# Antibody replacements against a bacterial divalent cation tolerance protein

Our target was a bacterial divalent cation tolerance protein: MVAEHVIVTSTTDSEAAAGELAARVIEERLGACAQVVGPVTSVYRWEGEVRTDREWRVEVKTTAGRVAALAERIKQLHGYDLPEVIATPIEGGSAEYLAWVTTESGNGG

The starting antibody Fv, with its heavy (H:) and light (L:) chains each numbered sequentially, was: VH: QVQLVQSGAEVKKPGASVKVSCKAFGYNFLFQKMHWVRQAPGQGLEWVGWIFPLNGDTRYAQKFQGRVTMTRDTSISTAYMELSRLRSDDTAVYYCARRNGFGRSAWRDYWGQGTMVTVSS VL: DIQMTQSPSSVSASVGDRVTIACQASQSIKDDFNWYQQRPGKAPQLLIYKASNLESGVPSRFSGSGSGTDFTLTINSLQPEDFATYYCQQFWYNIVTFGGGTKLEIK

Predicted starting complex, target first:
Amino acid sequence: MVAEHVIVTSTTDSEAAAGELAARVIEERLGACAQVVGPVTSVYRWEGEVRTDREWRVEVKTTAGRVAALAERIKQLHGYDLPEVIATPIEGGSAEYLAWVTTESGNGG
Amino acid sequence: QVQLVQSGAEVKKPGASVKVSCKAFGYNFLFQKMHWVRQAPGQGLEWVGWIFPLNGDTRYAQKFQGRVTMTRDTSISTAYMELSRLRSDDTAVYYCARRNGFGRSAWRDYWGQGTMVTVSS
Amino acid sequence: DIQMTQSPSSVSASVGDRVTIACQASQSIKDDFNWYQQRPGKAPQLLIYKASNLESGVPSRFSGSGSGTDFTLTINSLQPEDFATYYCQQFWYNIVTFGGGTKLEIK
């Protein structure tokens, strides 16, 4: 069974960049709600070295049908060469809330 | 060691095209944008654009839109910049540069040696 | 495109002096801003990234500050190797613009 609703997650190197990304994707109706969470501590390997950075996460609630468009738009807006853009299924939730996510994540038609 | 090695100097006539290459060594070519920057003799730095080797996406400075094409060959880790309808004011040193930004501590910046392109009649 | 206004265009100074170079963006770019050093006949080298972070191997006499539209590079106690041309760069939303440069010459 393919989840109808998802959270698309990306990270940025400043709260201001995260806020702007969140605002843009919501204004463009690529998702219903975007939350900025942070700071988070990111530990990762890059070019053979373990690095530690402070980042801000953007979590966008949207539908499976919007994921491809949202991911492409995040890559265009993002300052990183290889930004995190991943989708996590929402396995359930209140019916009214999920219906609202569907309504606000569509082309307004 | 990260190294960017560019093709040799070129002399062209106005109206011709030039294609400069930049071969990357010492890192995964696919996952980092390759930028092109030029510098006319005695002048400042001017950004031309970038290519992302993984998928071939490009972004060009408005001044060069319609005259520049950036490509890559991932099998030989080489990026290319082609500039068409050359004018004498395109005479410059053309640099490729790896302009990676992934978090604050991941910033590394490497430049090729430059390729002199001279446009004269 | 975002314009970067860099001042002064040249500075004449002595070893040991303190020098300040300024750069102003035509709109807010937050901290998507770098400083480069270029010696004659050489490719530019990254000096400071994200407005205030020193690149590996850059001496602590260099510092960067600013956010939004106004940015400053400060060199405390100039050394002979610091006589070069300095460029600011913005990279807001993956579009790059350089300042006009500041040539730092020995007095």

Every structure and binding change here was predicted by computation, and none was measured.

## H:G103R

We began in the third heavy-chain loop, where H:G103 only grazed the target's Y44, D53 and Y80 (target residues carry no prefix). Under H:G103R, predicted affinity went up, and this variant became the reference, our best design so far.

The arginine lay against all three residues and S42, and formed a salt bridge with E55, while H:R104 paired with D13. A long, positive side chain probably suited this aromatic, acidic patch.

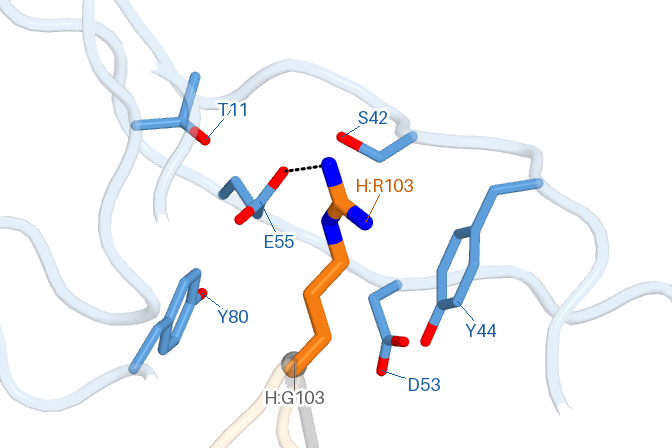
H:G103R near Y44, D53, E55 and Y80, with the old residue gray, the new one orange and the target's residues blue. Each close-up shows one of several predicted models, with close polar atoms joined by dashes; the discussion ignores those that don't recur across predictions.

## H:F52R

In the second heavy-chain loop, H:F52 lightly touched D81 and L82. The model said H:F52R left the interface about as strong, so the reference stayed. Arginine hydrogen-bonded to the D81 backbone, perhaps gaining only enough to pay for shedding water.

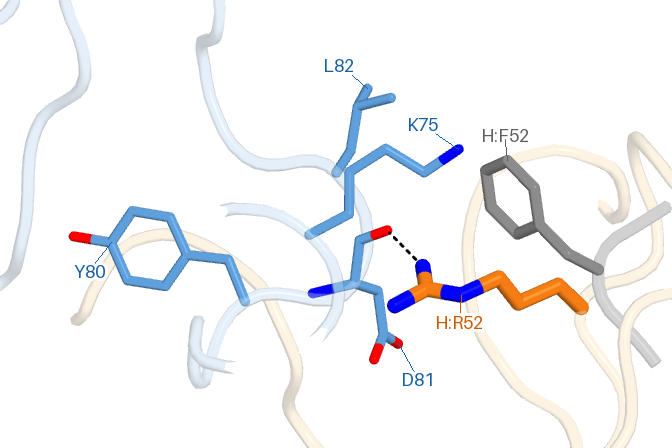
H:F52R beside D81 and L82.

## H:Q32Y + L:W92K

Next came a pair. H:Q32, in the first heavy-chain loop, rested on W46 and hydrogen-bonded to E47, while L:W92, in the third light-chain loop, skimmed the helical E20. For this variant, predicted binding improved greatly, and we carried both replacements forward.

The tyrosine lay against W46 and E47 and hydrogen-bonded to both, and the lysine formed a salt bridge with E20. Together they apparently outweighed the loss of the H:Y27 contact with E47 and the salt bridges from H:R98 to E47 and H:R104 to D13.

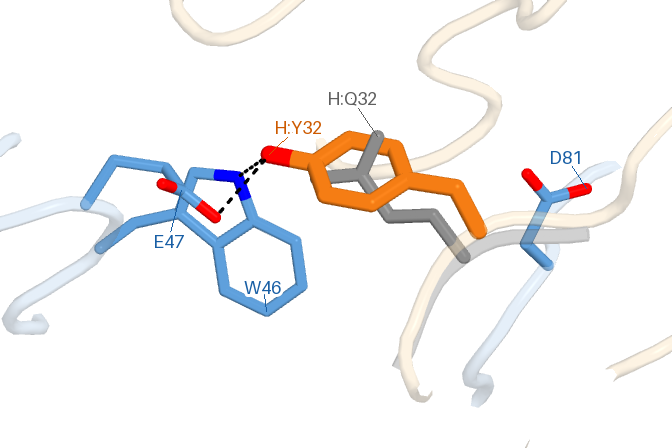
H:Q32Y beside W46 and E47.

## L:K92Y + L:Y93G

L:K92 now paired with E20, and its neighbor L:Y93 leaned on E20, R24 and L77, hydrogen-bonding to the first two. Note that L:K92Y + L:Y93G was expected to weaken the complex severely. We kept neither replacement.

L:Y92 offered E20 a hydrogen bond, and glycine merely brushed Q76. Losing both the charge and the neighboring ring likely cost more than new salt bridges, from H:R98 to E47 and L:K30 to E20, could repay.

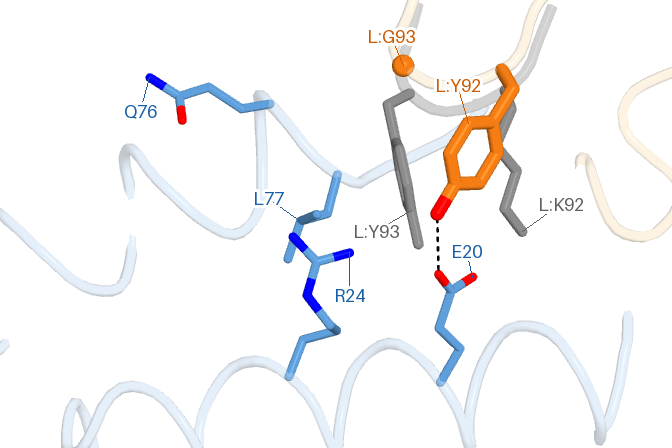
L:K92Y + L:Y93G near E20, R24, Q76 and L77.

## H:S105Y + L:K30L

H:S105 hydrogen-bonded to Y44 and D53 and, through its backbone, to R51 and D53. L:K30, in the first light-chain loop, hardly reached E20. Our model estimated that replacing both boosted binding, making this the reference.

The tyrosine traded those hydrogen bonds for contact with R51, and the leucine settled against A16 and E20. Better surface packing may explain the gain, though we could not assign it to either replacement.

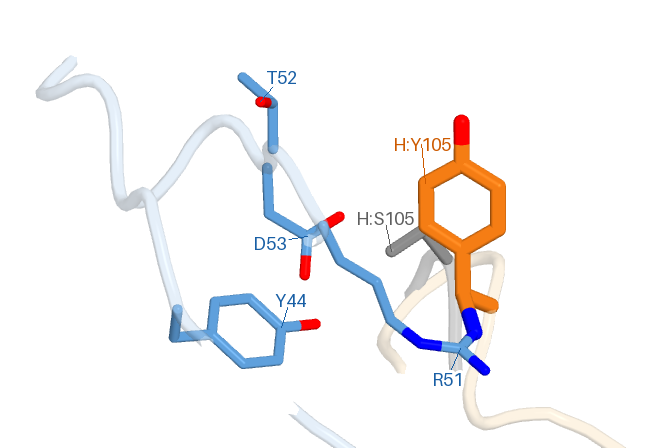
H:S105Y near Y44, R51 and D53.

## H:Y105Q

This step changed only H:Y105, which rested on R51. Under H:Y105Q, computed affinity held steady, and the reference stood. Glutamine lay against D53 instead, suggesting that the ring was dispensable.

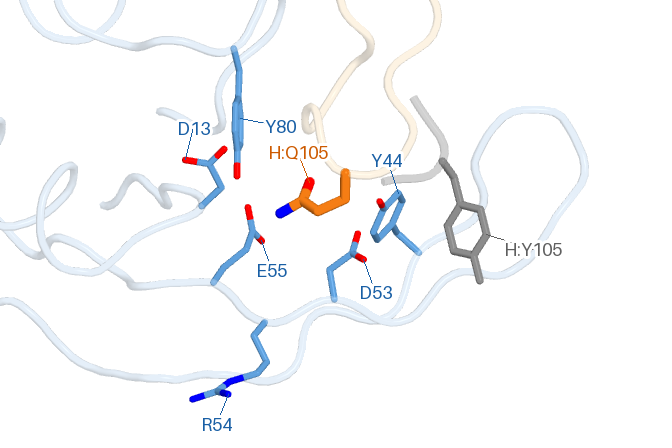
H:Y105Q near Y44 and D53, with the old binder laid onto the new pose.

## L:N94E

Back in the third light-chain loop, L:N94 hydrogen-bonded to the backbone of K75, Q76 and H78, at the end of a helix. The model said L:N94E weakened the interface, so asparagine stayed.

Glutamate simply leaned on Q76, and L:Y93 lost its packing against E20. Backbone carbonyls need a hydrogen-bond donor, which a charged glutamate lacks, and that probably mattered here.

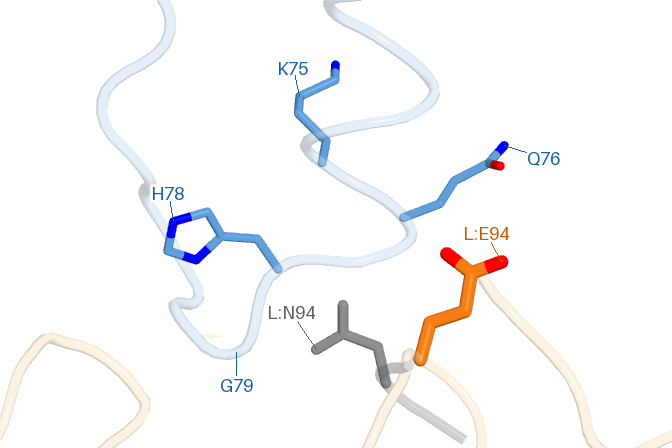
L:N94E beside K75, Q76 and H78.

## H:K33V + H:A106E

H:K33, in the first heavy-chain loop, held D81 through packing and a backbone hydrogen bond. H:A106, in the third, grazed R51. For the H:K33V + H:A106E variant, modelled binding deteriorated sharply, and we dropped it.

Yet valine kept both D81 interactions, glutamate formed a salt bridge with R51, and H:R104 reached G79 and Y80. L:N94 did lose its bond to Q76, but the contacts did not explain so large a fall.

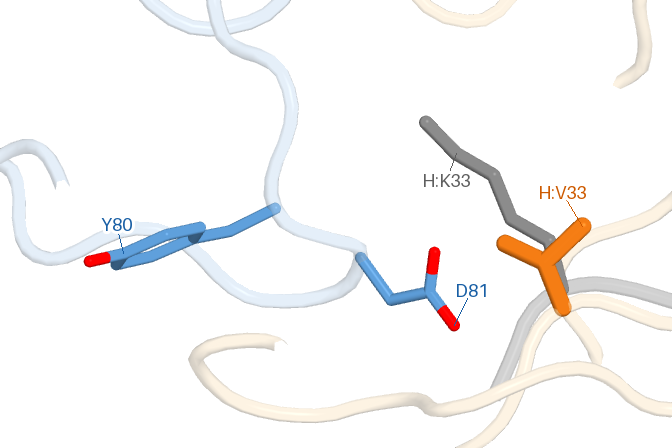
H:K33V beside Y80 and D81.

## H:K33N + L:K50H

Here H:K33, still against D81, changed along with L:K50, which formed a salt bridge to D13 from the second light-chain loop. The pair was expected to leave the complex about as stable, and the reference remained.

Asparagine kept the D81 contacts and added a hydrogen bond, while histidine scarcely reached D13. Other contacts shifted too, so gains and losses may have cancelled.

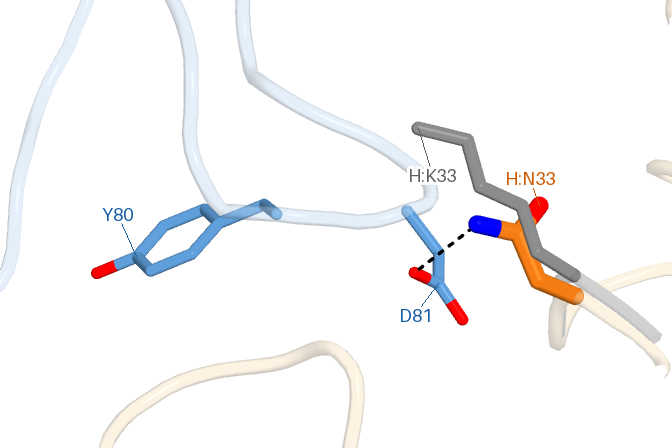
H:K33N beside Y80 and D81.

## H:L54Y

H:L54, in the second heavy-chain loop, just brushed L82. Our model estimated that H:L54Y diminished binding, so we kept leucine.

Tyrosine found no lasting contact. Although H:R98 regained E47, H:F31 came away from W46, and H:F52 from D81 and L82. The larger ring may have unsettled its neighbors.

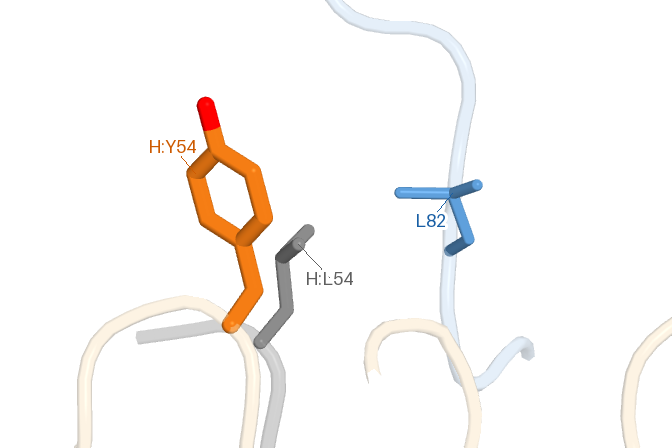
H:L54Y near L82.

## H:F102Y + H:R104S

On either side of H:R103, H:F102 lay against Y80 and H:R104 skimmed D53. Under H:F102Y + H:R104S, predicted affinity stayed about level, and neither replacement was retained.

Tyrosine touched Y44, W46 and Y80, while serine had no steady partner. The H:N28 backbone bonded to E47, but H:Y105 left R51, plausibly an even trade overall.

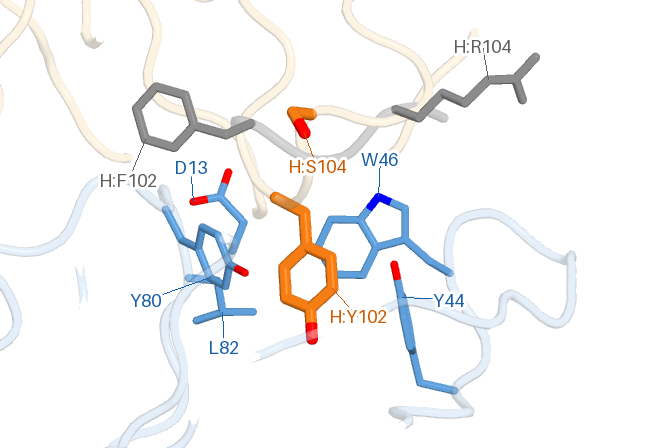
H:F102Y + H:R104S near Y44, W46 and Y80, with the old binder laid onto the new pose.

## L:N94T

We returned to L:N94 and its bonds to the backbone of K75, Q76 and H78. The model said L:N94T weakened the interface, and we set it aside.

Threonine made only glancing contact with those residues. It can donate a hydrogen bond, so asparagine's reach and geometry probably counted as well.

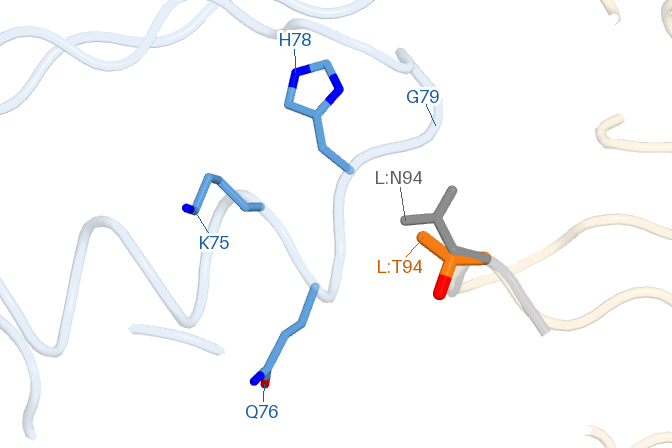
L:N94T beside K75, Q76 and H78.

## H:A106S

H:A106 had only a faint contact with R51. For the H:A106S variant, computed binding persisted essentially unchanged, as did the reference. Serine found no stable partner and H:Y105 slipped off R51, suggesting that these R51 contacts contributed little.

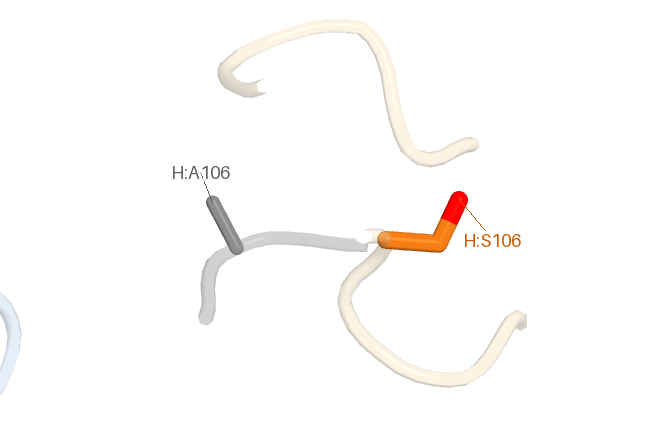
H:A106S, with the old binder laid onto the new pose and no target residue close enough to draw.

## L:Y93F

Now consider L:Y93, which hydrogen-bonded to E20 and R24 and rested on E20 and L77. Removing its hydroxyl with L:Y93F was expected to leave the complex about as strong, and tyrosine stayed.

Phenylalanine nestled against all three residues without hydrogen bonds. The ring therefore seemed to matter more than the hydroxyl.

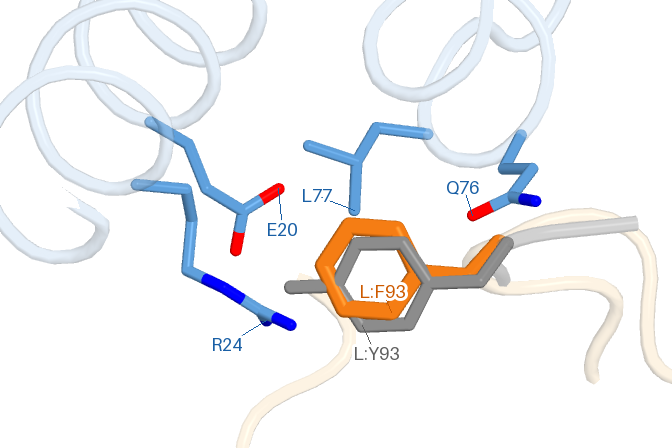
L:Y93F near E20, R24 and L77.

## H:R103N + L:L30F

H:R103 formed salt bridges with D53 and E55, hydrogen-bonded to Y44, and lay along Y44, D53 and Y80. L:L30 touched A16 and E20. Our model estimated that H:R103N + L:L30F diminished binding, so the reference held.

Phenylalanine kept leucine's contacts, whereas asparagine retained only the Y44 hydrogen bond. Losing arginine's charge and reach was the likelier cause, though this step did not isolate it.

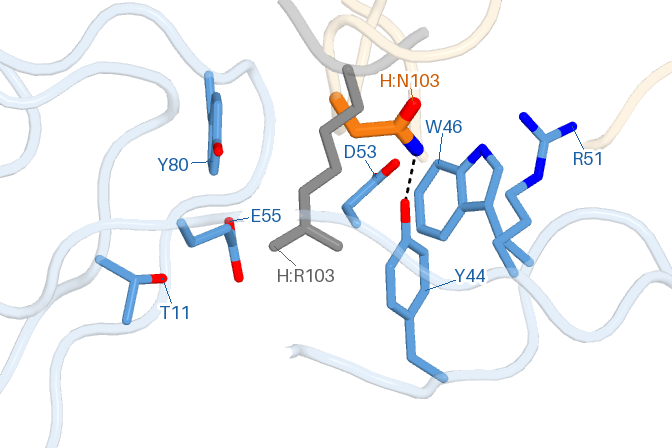
H:R103N near Y44, D53, E55 and Y80.

## H:Y105S + L:K92S

In the reference, H:Y105 leaned on R51 and L:K92 paired with E20. With serine at both positions, predicted affinity went down steeply, and we kept neither replacement.

H:S105 recovered hydrogen bonds to Y44, R51 and D53, but L:S92 made no steady contact, and L:Y93 lost its packing against E20. The missing salt bridge was a likely contributor, though the smaller residue at H:105 may also have mattered.

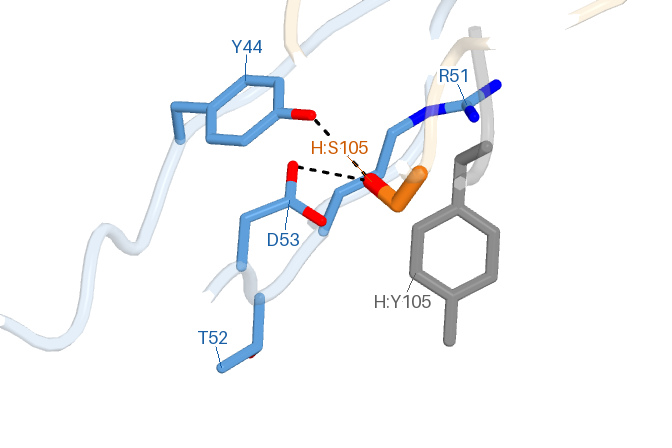
H:Y105S near Y44, R51 and D53.

## H:Y105H

H:Y105, against R51, was then replaced alone by histidine. The model said this left the interface's strength intact, and the reference stayed.

Histidine touched and hydrogen-bonded to D53, while H:R104 reached G79. As with glutamine, different contacts apparently served equally well.

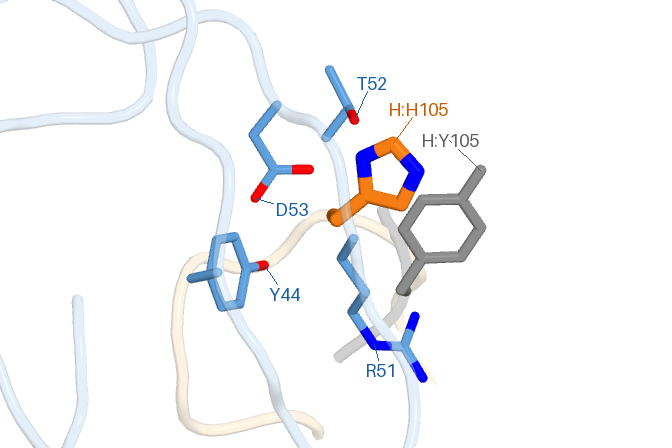
H:Y105H near Y44, R51 and D53.

## H:Q32Y + H:G103R + H:S105Y + L:K30L + L:W92K

The best design overall carried these five replacements, had a confidently modelled interface, and was predicted to bind far better than the start: VH: QVQLVQSGAEVKKPGASVKVSCKAFGYNFLFYKMHWVRQAPGQGLEWVGWIFPLNGDTRYAQKFQGRVTMTRDTSISTAYMELSRLRSDDTAVYYCARRNGFRRYAWRDYWGQGTMVTVSS VL: DIQMTQSPSSVSASVGDRVTIACQASQSILDDFNWYQQRPGKAPQLLIYKASNLESGVPSRFSGSGSGTDFTLTINSLQPEDFATYYCQQFKYNIVTFGGGTKLEIK

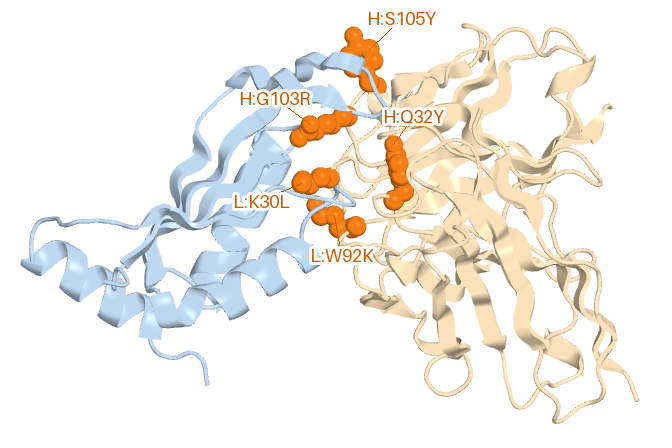
The whole final complex, with the target pale blue, the binder pale orange and the side chains that differ from the start as orange spheres.

So what did this target want? The predictions favored a long, positive side chain at H:103, reaching past Y44 and Y80 to D53 and E55. They also favored tyrosine at H:32 against W46 and E47, lysine at L:92 facing E20, and leucine at L:30 near A16, although those were only tested in pairs. Beside the target's helices, they favored an aromatic ring at L:93 and asparagine at L:94 to bond with the backbone. H:105 accepted tyrosine, glutamine or histidine.

The predictions argued against glutamate or threonine at L:94, tyrosine at H:54, the combination H:K33V + H:A106E, and the pairs that removed the positive charge from H:103 or L:92.